# Mutations in a minibinder designed against a Paraburkholderia TetR/AcrR family transcriptional regulator

Target sequence: MEIAKTGRKKPISRGEASSTNGVEGYQQRVSREKRALILEVAIATFLESGYDAATMDSIGDRATVSYATLYKHFPSKETLFVEAVDHLIHQLFSSWKDHVVPDDVEPGLREIGRAFCELVSNARLISAMRLIIGQVRNFPAVGARFQLAKHLFSDITDAWLQRRVDEGELRVADVQLARAEFIGMLGETVFYPRLMQTDYALSDDQVERIVESAVCTFLARYRVQ

Starting binder sequence: GREESRNLMVELHRLYSIQDELEEADDGGDQEANAALSDAADAEADVIVQELMRRFGARPPNPMYIVNDSGDPDEVAREADAFLASL

The two are predicted to dock like this:
Amino acid sequence: MEIAKTGRKKPISRGEASSTNGVEGYQQRVSREKRALILEVAIATFLESGYDAATMDSIGDRATVSYATLYKHFPSKETLFVEAVDHLIHQLFSSWKDHVVPDDVEPGLREIGRAFCELVSNARLISAMRLIIGQVRNFPAVGARFQLAKHLFSDITDAWLQRRVDEGELRVADVQLARAEFIGMLGETVFYPRLMQTDYALSDDQVERIVESAVCTFLARYRVQ
Amino acid sequence: GREESRNLMVELHRLYSIQDELEEADDGGDQEANAALSDAADAEADVIVQELMRRFGARPPNPMYIVNDSGDPDEVAREADAFLASL
Repeated sequence: MEIAKTGRKKPISRGEASSTNGVEGYQQRVSREKRALILEVAIATFLESGYDAATMDSIGDRATVSYATLYKHFPSKETLFVEAVDHLIHQLFSSWKDHVVPDDVEPGLREIGRAFCELVSNARLISAMRLIIGQVRNFPAVGARFQLAKHLFSDITDAWLQRRVDEGELRVADVQLARAEFIGMLGETVFYPRLMQTDYALSDDQVERIVESAVCTFLARYRVQ
Repeated sequence: GREESRNLMVELHRLYSIQDELEEADDGGDQEANAALSDAADAEADVIVQELMRRFGARPPNPMYIVNDSGDPDEVAREADAFLASL
């Protein structure tokens, strides 16, 4: 069997011709699953110990992979950290991509508000945000990756709002600003206190009242009379 | 020295390339034999990575990110030399 070099000068890509067109081979699946395992172990380690205390050794040992395997996939702790945070962010936002928002204005805003509150109440998201905030000066790429994921949420919401404007139900000159105002009303009570307090909790009734208040306030400004 | 570090990088590149070849060909081969070959390459690579870490610290040179995608060991050696000379 001829051994061909596959050295890389750029970020790893899996877009090359694979041995199976659309069907993953056994070793490819093992490699992908091993990579995902390393990322999950790395995230857990970073969240538990912080970036500085975590080591490639401890991550490799915990994932039960050799140095060579870990190093092949992730040449440094810095690369592993950025990739692990990116992996976590995509997991947390993945369900939003397929989210269906009702076309009616009030139920739609209510569902957007509920979905936002559910997202930011997720313990893994809160832990990830604390880690990101602590490292953003050292790793601007991590902040940039989080902002890209937020754009997915924002784009869906902005498109929904624009459709309500086009249909004559809302009068909004700046849809992005209006979204930010709506989300901002929720973030002050549901999101930011969770970042600062380990035992902060709201009941379902409290969240519902906060969302209803934000919806009422938003419509008072933007609903066509 | 630099010659020894170059030789480590060339061998590591070869071992990682074997694993990549086994991964890409894994649709009609003997899965058990391919896994054993991959494990053997990994064990050899692990020794080399540890030696590179001892020489270069926590950020050893990874030949798969430094060397062009070439199957020619002499070209790999020349590129590894060029990288090491630039340090």

All structures and outcomes described here were computed rather than measured.

## The helix 3 edge and the polar face of helix 1

The complex formed with a binder bearing Asp69 to Glu was predicted to be about as tight as with the starting design. Asp69, in helix 3, had no persistent contact with the target. The longer glutamate hydrogen-bonded to the backbone of target Lys9 in a shifted pose, but a bond to this loop evidently added little. The starting design remained the running best.

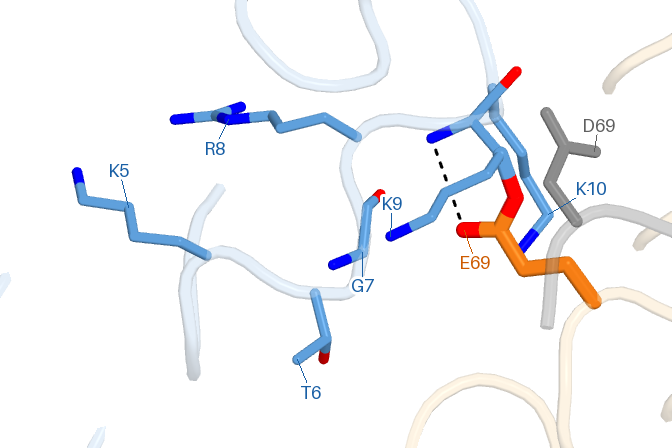
The binder's Asp69 to Glu mutation beside target Arg8, Lys9 and Lys10, with the old side chain in gray, the new one in orange and target residues in blue. Dashes in these pictures mark polar contacts in a single prediction; the text counts only contacts that most of the models share.

The variant combining Gln19 to Arg and Glu23 to Ser, both in helix 1, had a looser predicted grip on the target. Gln19 had only grazed target Lys72, whereas Glu23 had rested against target Gln27 and hydrogen-bonded to Ser31. The variant could not be placed reliably, so its contacts are unknown. Adding a positive charge near Lys72 and removing an acid were both plausible liabilities, and neither mutation was kept.

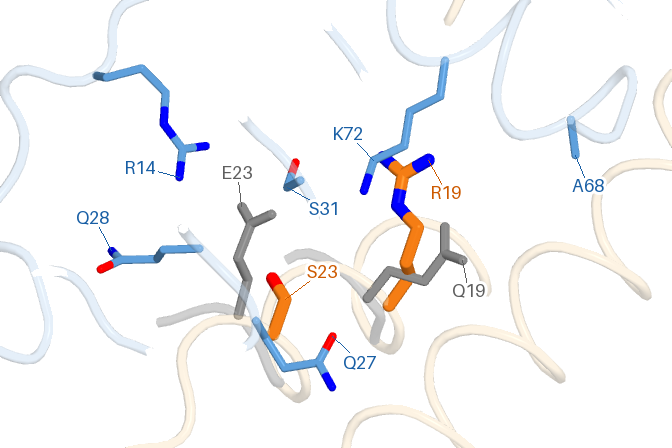
Gln19 to Arg and Glu23 to Ser, laid onto the earlier design's pose, with target Gln27, Ser31 and Lys72.

## Around target Ala68, Tyr71 and Pro75

With Ala45 to Leu present, the binder's hold was expected to loosen. Ala45, in helix 2, had made only marginal contact with target Ala68, and the leucine variant gave no dependable binding geometry. A branched side chain may have lacked room where helix 2 approached the target. Alanine was retained.

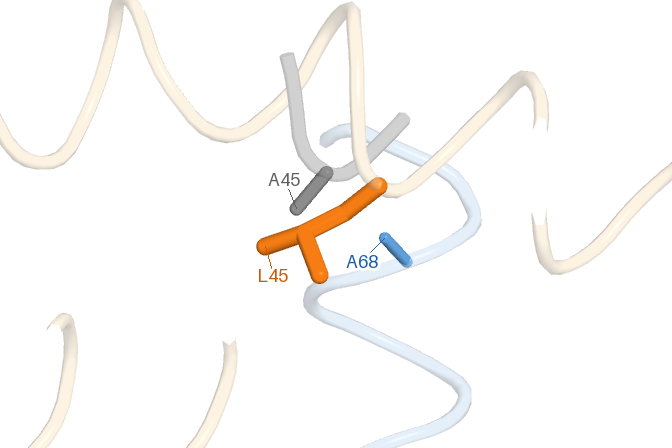
Ala45 to Leu next to target Ala68.

In helix 3 of the binder, Tyr65 to Phe left predicted binding much as it was. Both rings lay against target Pro75, suggesting that this contact did not need the hydroxyl. The pose moved, and binder Asp27 gained a hydrogen bond to target Ser19, without a net benefit. The running best kept its tyrosine.

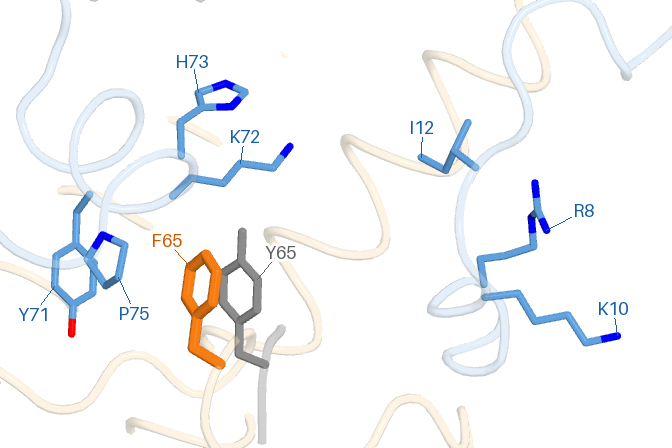
Tyr65 to Phe with target Tyr71, Lys72, His73 and Pro75.

When Tyr16 to Phe was introduced into the running best, modelled binding was essentially unchanged. Tyr16, in helix 1, had contacted target Ala68, Tyr71 and Lys72 and hydrogen-bonded to the Ala68 backbone. Phenylalanine gave up Ala68 but stayed against Tyr71 and Lys72, while in the altered pose binder Glu23 settled against target Ser31. The ring seemed to matter more than its hydroxyl. The mutation was not adopted.

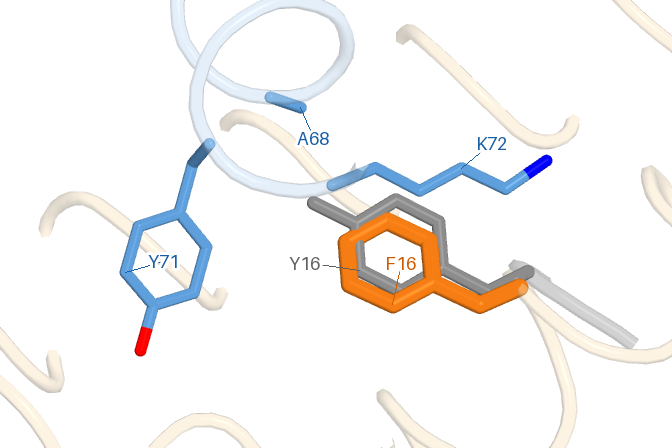
Tyr16 to Phe against target Ala68, Tyr71 and Lys72.

## Target Tyr67, Gln27 and the amino terminus

With His13 to Phe and Gln50 to Arg, the predicted association improved, and this design became the running best. Position 13, in helix 1, made no lasting target contact as either residue. Position 50, in helix 2, lay against target Tyr67 before and after, although the pose shifted. Arginine can lay its flat, charged end over an aromatic ring, and phenylalanine might have steadied the binder's fold, but the two contributions were not separated.

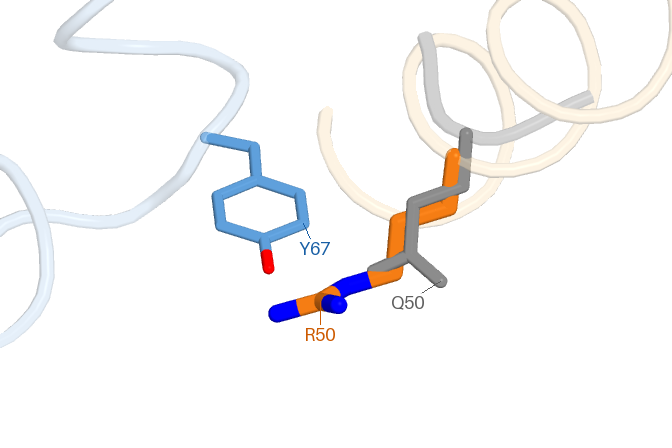
Gln50 to Arg beside target Tyr67.

The complex containing Ser38 to Asp was predicted to be tighter than that of the running best, and the mutation was carried forward. Ser38, in helix 2, had scarcely reached target Gln27, whereas aspartate rested against it. Meanwhile, binder Asp26, in a loop, lost its contacts with target Gly25 and Tyr26, including a backbone hydrogen bond. Fuller contact with the polar Gln27 may have been worth more than those loop interactions.

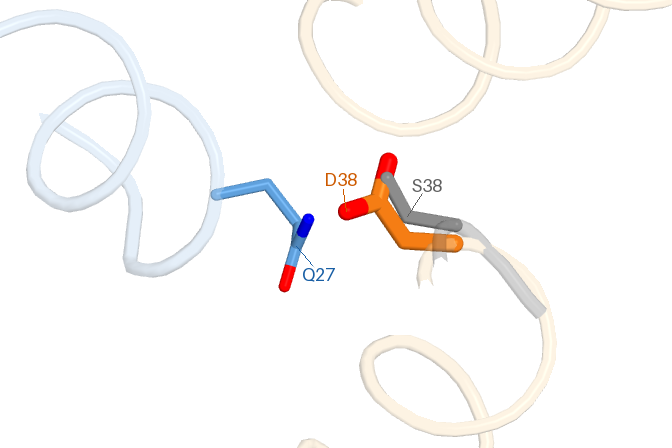
Ser38 to Asp beside target Gln27.

The Ile18 to Phe variant's computed grip was looser than before. Ile18, in helix 1, had touched target Ile3 in the starting design, but by this stage neither isoleucine nor phenylalanine engaged the target consistently. Binder Asp26 even regained contact with target Gly25 and hydrogen-bonded to the backbone of Tyr26 and Gln27. The contacts did not explain the decline, and the mutation was discarded.

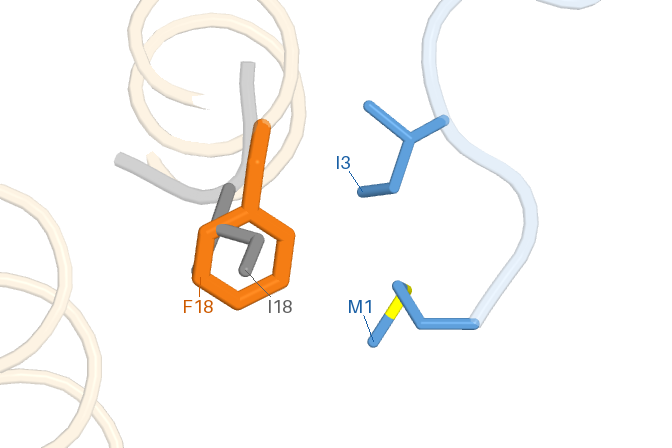
Ile18 to Phe with target Met1 and Ile3.

## The surface around target Tyr71 and Lys72

With both Pro60 to Leu and Asn68 to His in helix 3, the binder's hold was expected to loosen greatly. Pro60 had lain against target Tyr71 and hydrogen-bonded to it through its own backbone; leucine kept only the packing. Asn68 had brushed target Arg8 and Lys9, and histidine found no stable partner.

The pose moved, and binder Pro63 reached target Pro75 while binder Tyr65 left it. Hydrogen bonds from binder Tyr16 to the target's Lys72 backbone and from binder Asn62 to its Tyr71 backbone also disappeared. The loss of these interactions around Tyr71 was a plausible cause, though neither mutation could be blamed individually. Both were set aside.

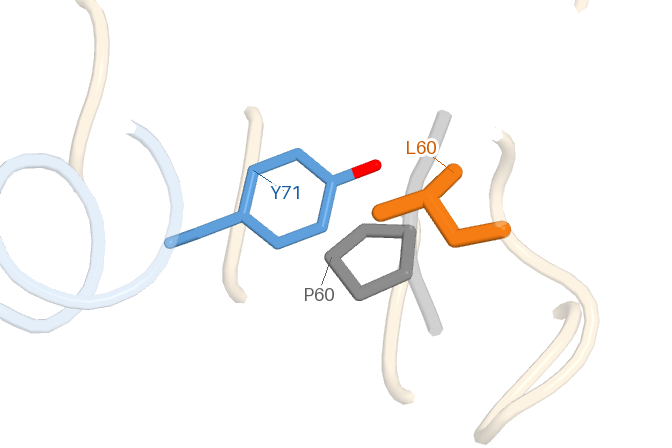
Pro60 to Leu against target Tyr71.

In helix 1 of the binder, Tyr16 to Trp greatly weakened predicted binding and was not kept. Tyrosine had contacted target Ala68, Tyr71 and Lys72 and hydrogen-bonded to the backbone of Ala68 and Lys72. Tryptophan, in a shifted pose, retained only the packing with Tyr71 and Lys72. Since phenylalanine had earlier been tolerated without a hydroxyl, the larger ring probably fitted poorly in this particular background.

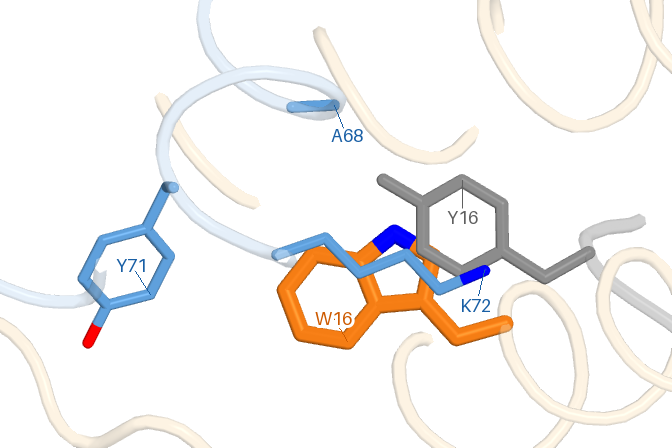
Tyr16 to Trp with target Ala68, Tyr71 and Lys72.

When Glu11 to Arg, Tyr16 to Trp and Pro60 to Leu were introduced together, modelled binding improved, giving a new running best. Position 11, in helix 1, had no regular target contact with either charge. Trp16 again lacked tyrosine's hydrogen bonds, but now touched target Arg8 as well as Tyr71 and Lys72. Leu60 left Tyr71 for target Met1 and Glu78.

In the rearranged complex, binder Met64 covered target Tyr71 and Pro75, and binder Asn62 switched its hydrogen bond from the Tyr71 backbone to that of Pro75. Binder Asp46 stopped packing against target Ser66. Two mutations from much poorer designs were thus accommodated, perhaps because helix 3 sat differently, but no single one could be credited.

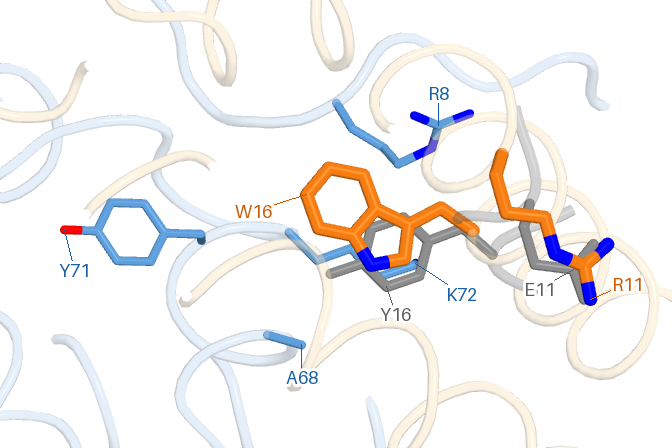
Tyr16 to Trp and Glu11 to Arg, with target Arg8, Ala68, Tyr71 and Lys72.

## The periphery of the interface

With Asn68 to His alone, the predicted association held steady. In the running best, Asn68 of helix 3 hydrogen-bonded to the backbone of target Tyr71, and its own backbone paired with that of target Lys9. Histidine preserved the Lys9 pairing, traded the Tyr71 bond for one to the Arg8 backbone, and lay against Arg8 and Pro75. The backbone of binder Glu23 also gained a bond to target Gln28. The exchange was apparently even, and asparagine stayed.

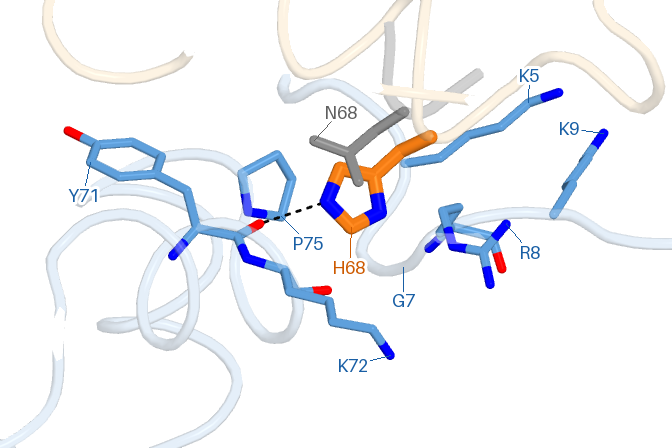
Asn68 to His among target Arg8, Lys9, Tyr71 and Pro75.

The complex bearing Ile18 to Phe, made in this newer background, was predicted to be no different from the running best. Once more, neither side chain engaged the target. Binder Leu60 lost contact with target Glu78, and the backbone of binder Val67 lost a hydrogen bond to target Arg8, at no evident cost. Phenylalanine had helped in neither background and was left out.

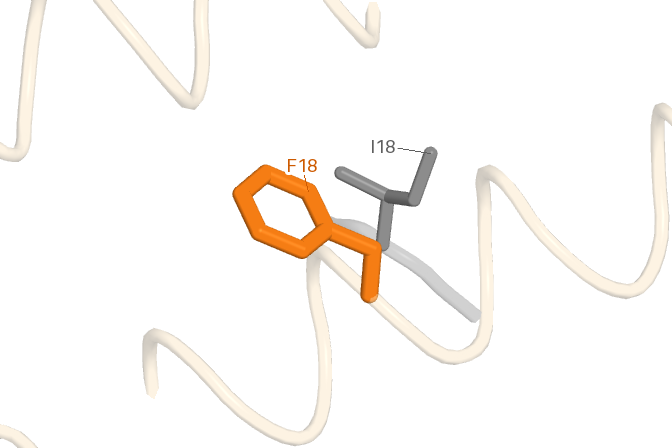
Ile18 to Phe, with no target residue close enough to be drawn.

The Gln31 to Met variant's modelled grip was neither tighter nor looser than before. Both side chains, in helix 2, rested against target Tyr26. They are similar in length, and this contact seemed indifferent to whether the tip was polar. Glutamine was kept.

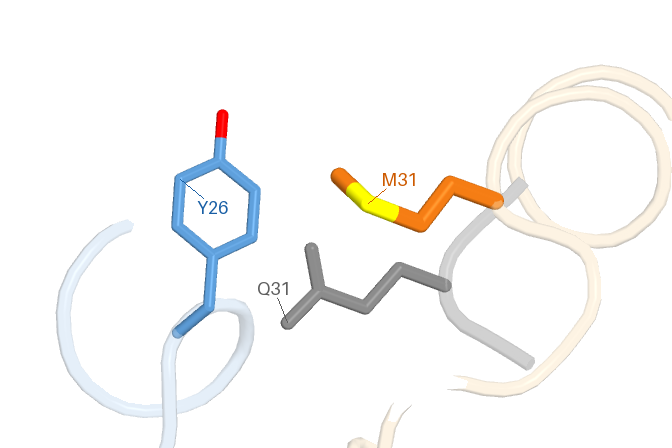
Gln31 to Met against target Tyr26.

## Target Ser66 to Thr69 and the adjoining surface

With Ala45 to Tyr, Asp46 to Thr and Leu60 to Asn all present, the binder's hold was expected to loosen sharply. In helix 2, Tyr45 pressed against target Ala68, which alanine had only skimmed. Asp46 had hydrogen-bonded to the backbone of target Tyr67 and Ala68, but threonine hardly reached them. In helix 3, Asn60 kept only a faint contact with target Glu78, where leucine had met both Met1 and Glu78.

Binder Gln19 gained a hydrogen bond to target Lys72. However, binder Asp42 lost its bond to target Thr69, binder Met53 left Tyr67, and binder Glu23 left Gln28. Removal of the Asp46 carboxylate and crowding at position 45 were both credible causes, although this design could not distinguish them. None of the mutations was retained.

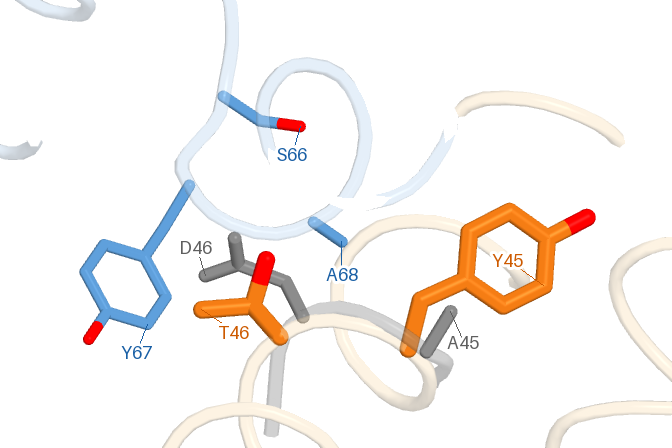
Asp46 to Thr and Ala45 to Tyr facing target Ser66, Tyr67 and Ala68.

In helix 2 of the binder, Asp42 to Asn greatly weakened predicted binding and was rejected. Aspartate had hydrogen-bonded to target Ser66 and Thr69, whereas asparagine bonded to and lay against Ser66 alone. The pose shifted, separating binder Leu60 from target Glu78 and binder Val67 from target Arg8. The two side chains are nearly the same size, so the loss probably reflected chemistry. A carboxylate can accept bonds from both hydroxyls, and its charge suits the partially positive start of the target helix at Tyr67.

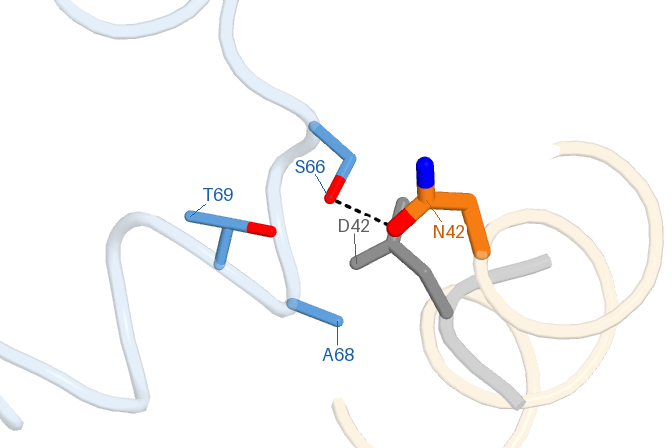
Asp42 to Asn with target Ser66, Ala68 and Thr69.

When Pro63 to Val was introduced into helix 3 of the running best, computed binding improved, and the mutation was kept. Neither residue contacted the target consistently, but the pose changed. Binder Trp16 reached target Ala68, Glu23 formed a salt bridge with target Lys72, and Asp38 returned to target Gln27. In exchange, Glu23 left target Gln28, Leu60 left target Glu78, and Asn62 lost its bond to the Pro75 backbone. Relieving proline's backbone constraint may have let the binder seat differently.

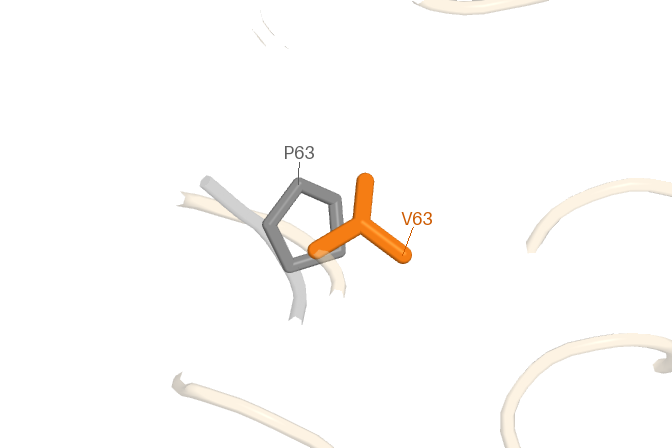
Pro63 to Val, with no target residue near enough to be shown.

## What the predictions favor

The Pro63 to Val design was the best overall, with a confidently modelled interface and far better predicted binding than the starting design. It also carried Glu11 to Arg, His13 to Phe, Tyr16 to Trp, Ser38 to Asp, Gln50 to Arg and Pro60 to Leu.

Final binder sequence: GREESRNLMVRLFRLWSIQDELEEADDGGDQEANAALDDAADAEADVIVRELMRRFGARLPNVMYIVNDSGDPDEVAREADAFLASL

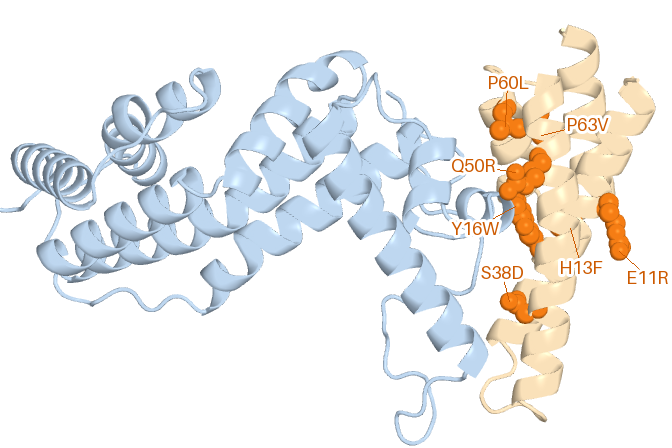
The whole final complex, with the target in pale blue, the binder in pale orange and side chains that differ from the start as orange spheres.

The predictions favored acidic binder residues facing target Ser66 to Thr69. Asp42 bonded to the Ser66 and Thr69 hydroxyls, and Asp46 to the Tyr67 and Ala68 backbone, with the evidence clearest for Asp42. Further acids suited the neighboring surface: Asp20 paired with target Arg8 and Lys72, Glu23 engaged Lys72 and Ser31, and Asp38 met Gln27.

The target's exposed rings called for nonpolar or long side chains. Binder Val49, Arg50 and Met53 covered target Tyr67, while Val49, Leu60, Met64 and an aromatic residue at position 16 surrounded Tyr71. Binder Met64, Tyr65 and Asn68 lay against target Pro75, with Tyr65 also bonding to Ser76 and Thr79.

The predictions argued against neutralizing Asp42, enlarging Ala45, or pairing a positive charge at position 19 with loss of Glu23. New bonds to the target's Arg8 and Lys9 loop brought no gain. Tryptophan at position 16 was favored only alongside Arg11 and Leu60, so it should not be transferred to another binder on its own without reassessment.